Shaping a nanobody against a Nonomuraea acyl carrier protein

A serine at the start of a helix is the landmark of this site on the target, an acyl carrier protein from Nonomuraea. Beside it lies a hydrophobic patch of leucines and methionine, bordered by acidic residues. The binder is a nanobody, numbered sequentially along its chain. All structures and outcomes here are computed predictions, with no affinity measurements behind them.

Target sequence: MREASASVRIELESLLGHEIASPSPDVRLFEDLALDSTSLLELLMNLEDNVGIEVDPDEISAEVFATIGSLTDYVEKCLARKTA

Starting nanobody: EVQLAESGGGLVEPGGSLRLSCAASGRTSRIYIMGWGRQAPGKQRELVATIWRGGVTEYVDSVKGRFTISRDNAKNTVYLQMNSLKPEDTAVYYCNAQGYTSGHTLFDSWGQGTQVTVSS

Predicted complex (target, then binder):
Amino acid sequence: MREASASVRIELESLLGHEIASPSPDVRLFEDLALDSTSLLELLMNLEDNVGIEVDPDEISAEVFATIGSLTDYVEKCLARKTA
Amino acid sequence: EVQLAESGGGLVEPGGSLRLSCAASGRTSRIYIMGWGRQAPGKQRELVATIWRGGVTEYVDSVKGRFTISRDNAKNTVYLQMNSLKPEDTAVYYCNAQGYTSGHTLFDSWGQGTQVTVSS
Repeated sequence: MREASASVRIELESLLGHEIASPSPDVRLFEDLALDSTSLLELLMNLEDNVGIEVDPDEISAEVFATIGSLTDYVEKCLARKTA
Repeated sequence: EVQLAESGGGLVEPGGSLRLSCAASGRTSRIYIMGWGRQAPGKQRELVATIWRGGVTEYVDSVKGRFTISRDNAKNTVYLQMNSLKPEDTAVYYCNAQGYTSGHTLFDSWGQGTQVTVSS
């Protein structure tokens, strides 16, 4: 969903304090954006607060946190649960 | 409230190994991350290893390849296997639990610590 992609980018840029120069689904969260676990926790909290999703802690896997694209896919999954 | 109970510290020679354990109790359902921090004399406490409930791990560079974090979700317990220990690893090691409340406030809980001393 285009909405999930925009929301993830907005919250990532807010967390980083700057724009992501060349955003793509392949950008890696740990390796390319230099995020750590504590900042990713804050990202999830902000996504719940600002996007209205409900995160399940047991679903957070290496695949979810691999890239912008995989995180966006997870947010789309959470959004689908709200409307179902 | 989350309560954290560490064990497994001690005195070891350089190159040796120790395994730390930490059991969490209380309101554990909102814990997303468990981990280990350490505080050497005269320094600020720093996280050195973290593990998400789903198994994602992260380490600071100074311990990569030597330390392994793992967790047993059924027991709400986290472990730190420390191998190839060096004198600079000497510190009080604290168990850490992080999450956020239903009101969207981050929390960061720490245990009372266990001493690790690496000395010849």

At the start, the binder's Trp52, in CDR2, hydrogen-bonds to that serine, Ser37, and rests against the target's Leu40, Leu41, Leu44, Ile60 and Phe65. CDR1 also reaches target Leu41, while CDR3 covers the helix around target Met45 and Glu48. Each variant is compared with the reference, the best design so far.

1. How would binding shift if the binder took on Y100W? Result: It would probably strengthen. In CDR3, tryptophan keeps tyrosine's contacts with target Leu41, Leu44 and Met45 and its hydrogen bond to Glu48, and also reaches Val55. Binder Tyr32 gains a hydrogen bond to that valine's backbone. The larger ring seems to cover the hydrophobic patch more fully, and this variant becomes the reference.

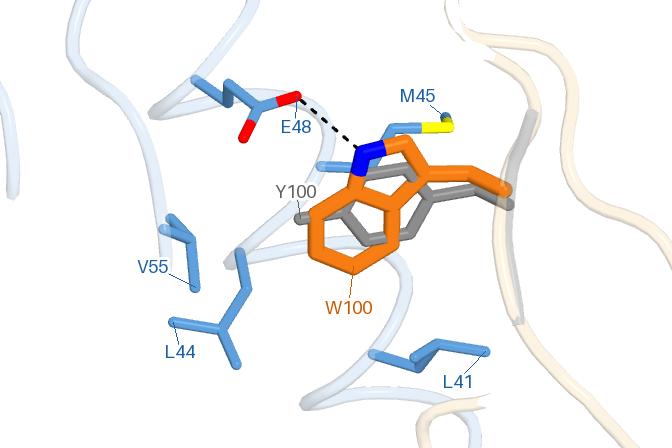
Y100W, with the old side chain gray, the new one orange, and target Leu41, Leu44, Met45, Glu48 and Val55 blue. Dashes in these pictures mark polar contacts in a single prediction; the text follows the consensus of the predictions, so the two can differ.

2. Is W100Y + T105P a variant you would regret ordering? Result: Probably; predicted binding gets worse. Tyrosine gives up target Val55, consistent with the previous variant. Proline, like the threonine it replaces in CDR3, only grazes target Met45, and binder His104 loses its hydrogen bond to target Glu48. Either edit could contribute.

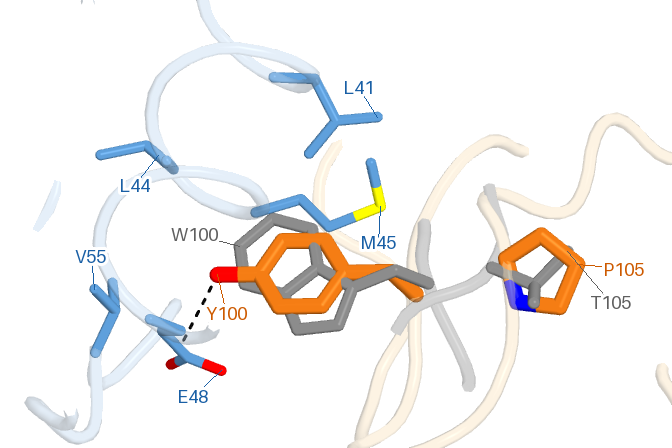
W100Y + T105P with target Leu41, Met45, Glu48 and Val55.

3. If Y32F + T50L were the only difference from the reference, would binding remain the same? Result: No, it is predicted to increase. In CDR1, phenylalanine stays against target Leu41, Val55 and Pro57, though the hydrogen bond to Val55 goes. In CDR2, leucine only brushes target Ser37, as threonine does. Less polar side chains may suit these surroundings, but neither edit can be credited alone. Both are carried forward.

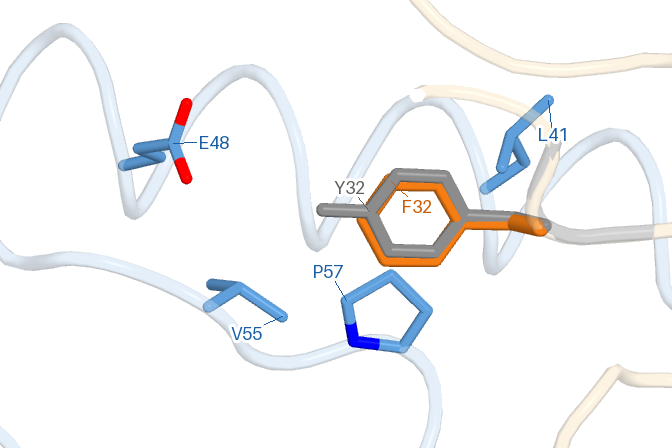
Y32F with target Leu41, Val55 and Pro57.

4. Does I31P + L50F weaken binding? Result: Yes, sharply, in the prediction. Binder positions 31 and 50 lose their faint contacts with target Pro57 and Ser37. Binder Arg30 switches its salt bridge from target Glu48 to Asp58, against which binder Arg53 no longer packs. Proline's rigidity or phenylalanine's bulk may displace the loops.

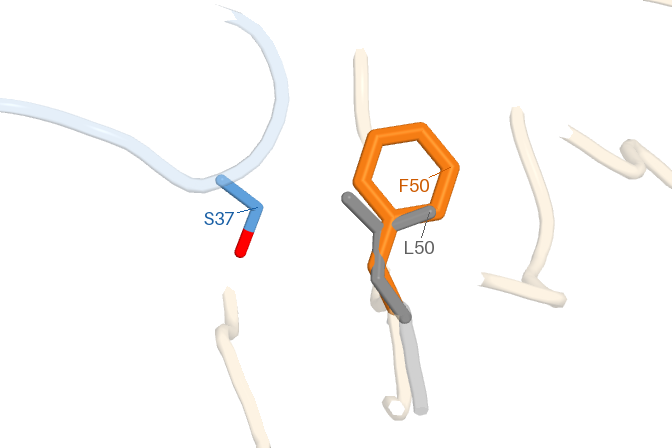
L50F with target Ser37.

5. Tighter or looser binding after F32R + L50T + T101S? Result: Much looser, by prediction. The complex cannot be modelled reliably, so there are no new contacts to interpret. One plausible cause is a charge replacing the ring that lies against target Leu41, Val55 and Pro57.

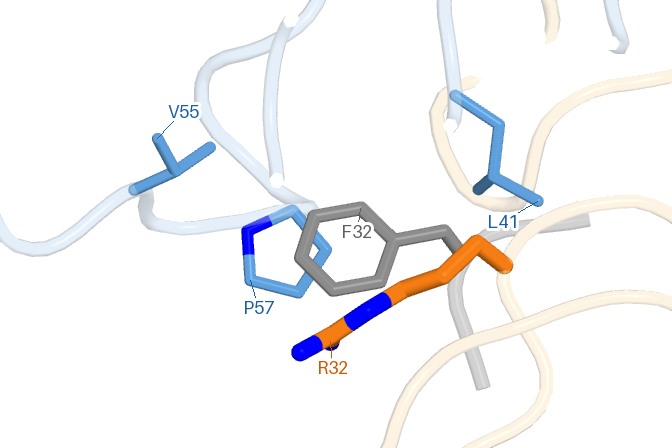
F32R with target Leu41, Val55 and Pro57.

6. Would Q98T + L106Y make the binder better? Result: Probably not; it looks far worse. The binder's Leu106, in CDR3, spans target Leu41, Glu42 and Met45, whereas tyrosine keeps only Met45. Binder position 98 loses a light touch on target Thr38, and binder Trp100 leaves target Val55. The bulkier ring may unseat CDR3, though its effect is not isolated.

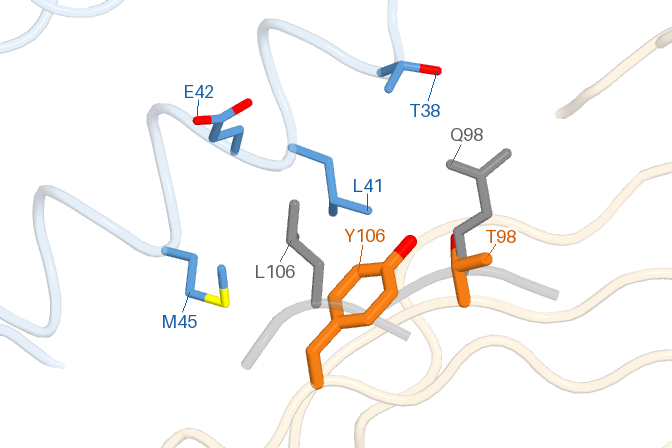
Q98T + L106Y with target Thr38, Leu41, Glu42 and Met45.

7. How would binding shift with R53W? Result: It would likely weaken. This CDR2 arginine lies against target Pro57 and forms a salt bridge with target Asp58. Tryptophan retains only the proline contact, and binder Glu58 loses its hydrogen bond to the backbone of target Ser37. This acidic edge appears to favor a positive partner over a large ring.

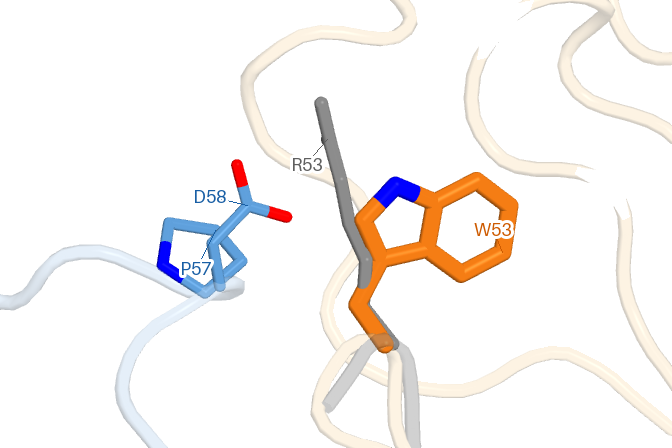
R53W with target Pro57 and Asp58.

8. Would you regret ordering F32R + W100Y? Result: Probably; predicted binding gets much worse. Both positions lose target Val55, and position 100 also loses target Leu44. Target Glu48 is left without its salt bridge to binder Arg30 or its hydrogen bond to binder His104. Poorer hydrophobic coverage may be unsettling the polar contacts nearby.

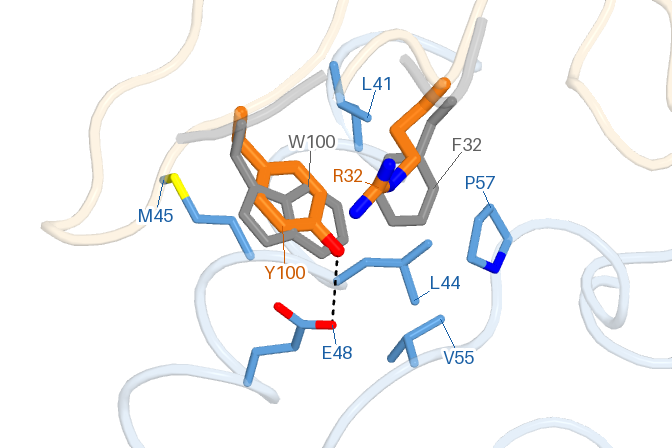
F32R + W100Y with target Leu41, Leu44, Glu48, Val55 and Pro57.

9. With L50I + G54D as the only difference, would binding stay the same? Result: No, it is expected to drop steeply. No dependable binding arrangement emerges. The binder's Gly54, in CDR2, sits close to target Asp58, so an aspartate there could be repelled, although the isoleucine may also matter.

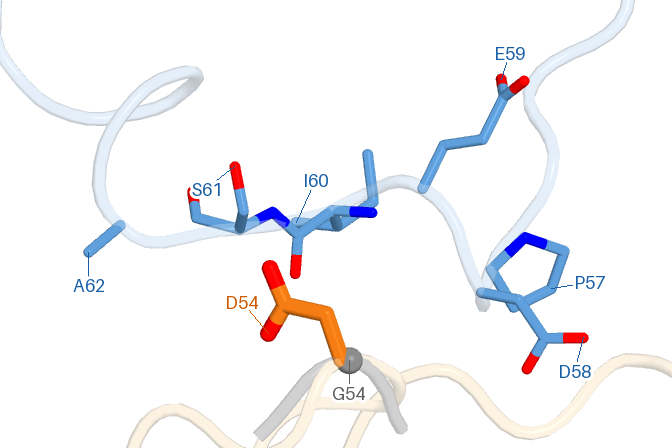
G54D laid onto the reference pose, with target Pro57, Asp58, Glu59 and Ile60.

10. Does R30E + G54R + V56I weaken binding? Result: No, it strengthens predicted binding. Where glycine offers little, binder Arg54 hydrogen-bonds to the backbone of target Asp58 and lies along Ile60 and Ser61. Binder Ile56 keeps valine's contacts with target Ser61 and Ala62 and adds Ile60 and Phe65. These gains apparently outweigh the loss of the salt bridge between binder position 30 and target Glu48. All three edits enter the reference.

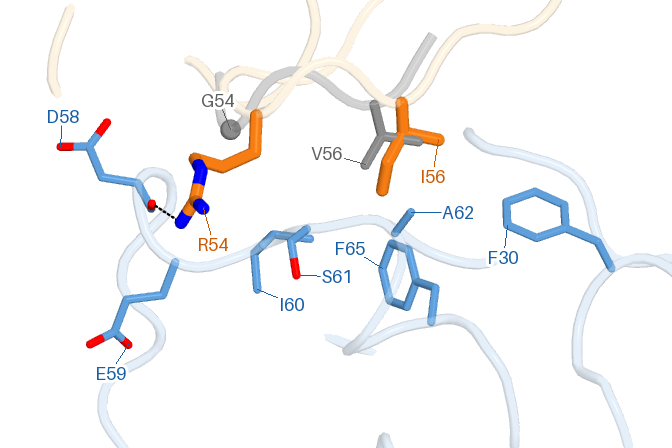
G54R + V56I with target Asp58, Ile60, Ser61, Ala62 and Phe65.

11. Tighter or looser after F32R + I56V + W100Y? Result: Far looser, as computed. The binder finds no convincing placement. The edits alter side chains that cover target Val55, Ile60 and Phe65 in the reference, so lost hydrophobic packing is a reasonable guess.

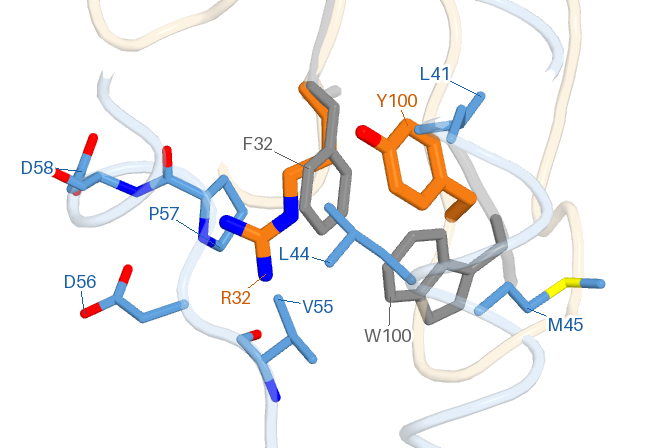
F32R + W100Y laid onto the reference pose, with target Leu41, Leu44, Val55 and Pro57.

12. Would I31L + L50W + R54K improve the binder? Result: Probably not; it looks worse. Tryptophan makes fuller contact with target Ser37, and binder position 31 still only skims target Pro57. Lysine keeps arginine's charge but loses target Ser61 and the backbone hydrogen bond to Asp58. Arginine's broad, hydrogen-bonding tip may therefore matter, though the other edits cloud the comparison.

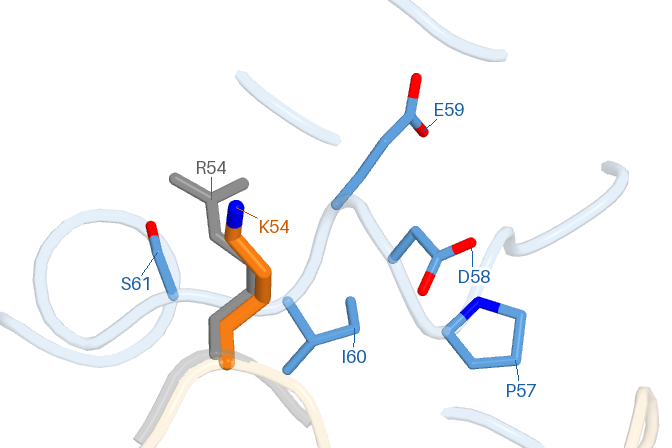
R54K with target Asp58, Ile60 and Ser61.

13. How would binding respond if the binder took on G99F? Result: It would likely weaken greatly. Like glycine, the ring hardly reaches target Leu41. Binder Phe32 gains target Ile60, but binder His104 loses its hold on target Met45 and Glu48. CDR3 may need glycine's small size or backbone freedom to keep its shape.

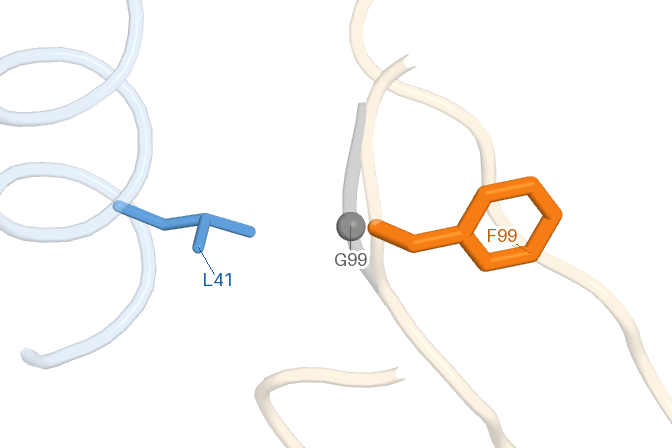
G99F with target Leu41.

14. Is T105K an edit you would regret ordering? Result: Probably; predicted binding falls a long way. The threonine has only marginal contact with target Met45, yet with lysine no trustworthy complex is obtained. The contacts do not explain this, but an acidic target evidently does not guarantee a benefit from added positive charge.

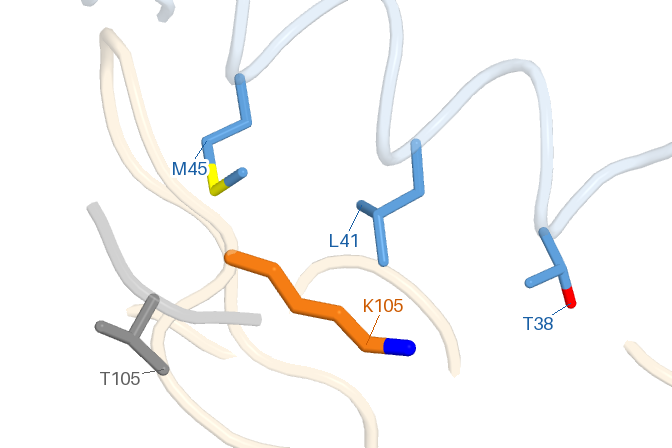
T105K laid onto the reference pose, with target Thr38, Leu41 and Met45.

15. If only F32Y + T105R + L106V separated a variant from the reference, would binding hold steady? Result: No, it is predicted to decrease greatly. The binder's placement is too uncertain to read contacts from. A positive charge at binder position 105 echoes the previous variant, and valine may be too short to replace leucine against the target helix.

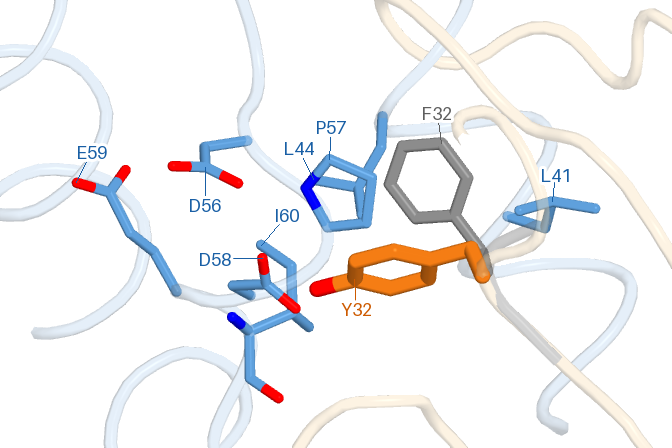
F32Y laid onto the reference pose, with target Leu41, Leu44, Pro57 and Ile60.

16. Does L50F + G99Q + T105D weaken binding? Result: Yes, the modelled loss is large. Phenylalanine and glutamine make no lasting target contact, and aspartate stays at the fringe of target Met45. Binder Gln98 settles against target Leu41, but binder Trp100 loses target Val55, and binder His104 loses target Met45 and its hydrogen bond to Glu48. The resemblance to G99F suggests a distorted CDR3.

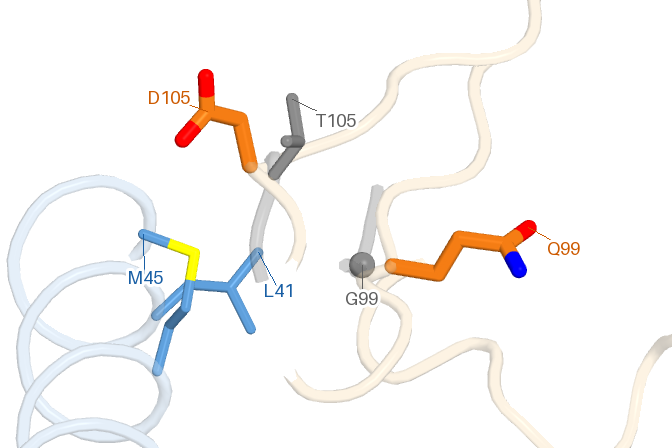
G99Q + T105D with target Leu41 and Met45.

17. Tighter or looser binding with F32V + L50A? Result: Much looser, according to the prediction. Valine keeps target Leu41 and Pro57 but misses Val55, while alanine falls short of target Ser37. Binder Arg53 also stops packing against target Asp58. Shrinking both side chains probably leaves space unfilled.

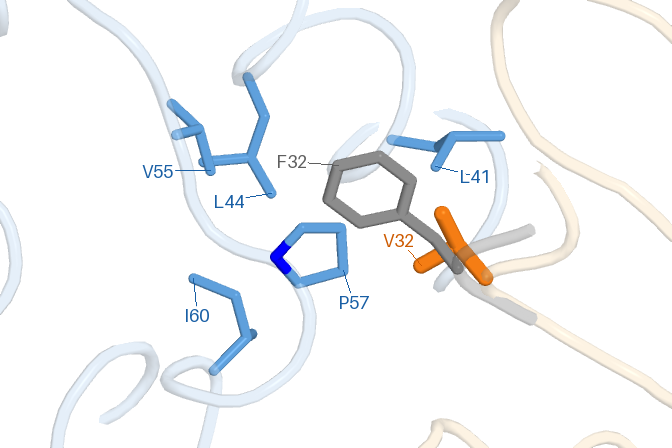
F32V with target Leu41, Val55 and Pro57.

18. Would L106T make a better binder? Result: Probably not; it looks much worse. The small, polar threonine loses leucine's contacts with target Leu41, Glu42 and Met45. Some packing appears elsewhere, but binder Phe32 leaves target Val55 and binder Trp52 loses its hydrogen bond to target Ser37. This lone edit suggests that the leucine helps seat the whole interface.

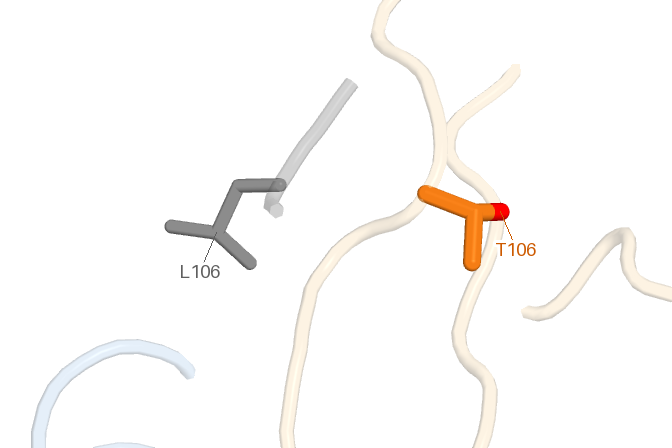
L106T, with the old binder laid onto the new pose and no target residue near enough to draw.

19. How would binding shift after F32W + L106V? Result: It would likely weaken a great deal. Tryptophan adds target Leu44, but valine holds only target Met45. Packing is also lost between binder Trp100 and target Val55, and between binder Arg53 and target Asp58. Shortening the leucine may cost more than the larger ring supplies, or the ring may crowd its neighbors.

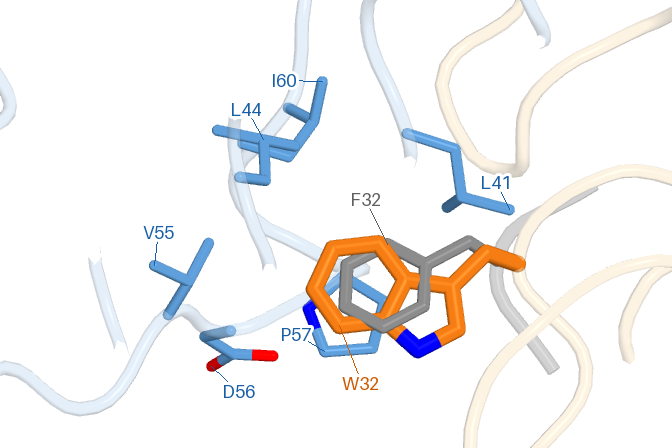
F32W with target Leu41, Leu44, Val55 and Pro57.

The best design overall is variant 10, which carries R30E + Y32F + T50L + G54R + V56I + Y100W relative to the start. It is predicted to bind far better than the starting nanobody, and its interface is modelled with confidence.

Final nanobody: EVQLAESGGGLVEPGGSLRLSCAASGRTSEIFIMGWGRQAPGKQRELVALIWRRGITEYVDSVKGRFTISRDNAKNTVYLQMNSLKPEDTAVYYCNAQGWTSGHTLFDSWGQGTQVTVSS

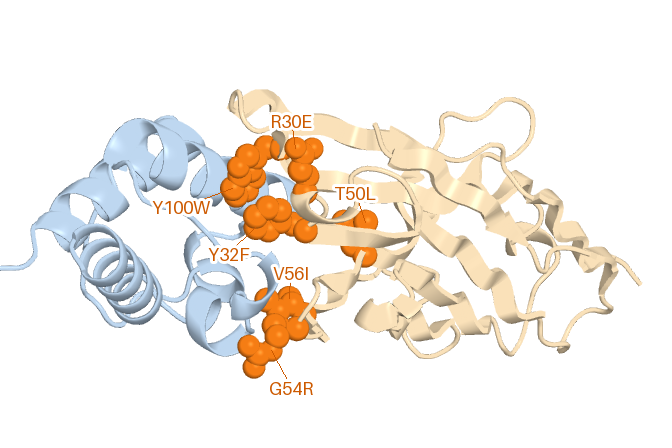
The final complex, with the target pale blue, the binder pale orange and the side chains that differ from the start as orange spheres.

The predictions favor a binder that covers the target's hydrophobic patch with well-fitted side chains. On the binder, that means a large aromatic at Trp100 and an aliphatic Leu106, both supported by single edits. Binder Phe32 and Ile56 extend the coverage, although their evidence comes from combined edits, as does that for the peripheral Leu50. Binder Ile33, Trp52 and Glu58 surround target Ser37, but no variant tests them.

At the acidic border, the predictions favor precisely placed partners: binder Arg53 for a salt bridge to target Asp58, binder Arg54 for a hydrogen bond to its backbone, and binder His104 beside target Glu48 and Asp49. They disfavor bulk at binder Gly99, lysine at 105, tryptophan at 53 and threonine at 106. With less certainty about the individual edits, they also argue against a charged or small side chain at binder position 32, an acid at 54, an aromatic at 50, and valine or tyrosine at 106.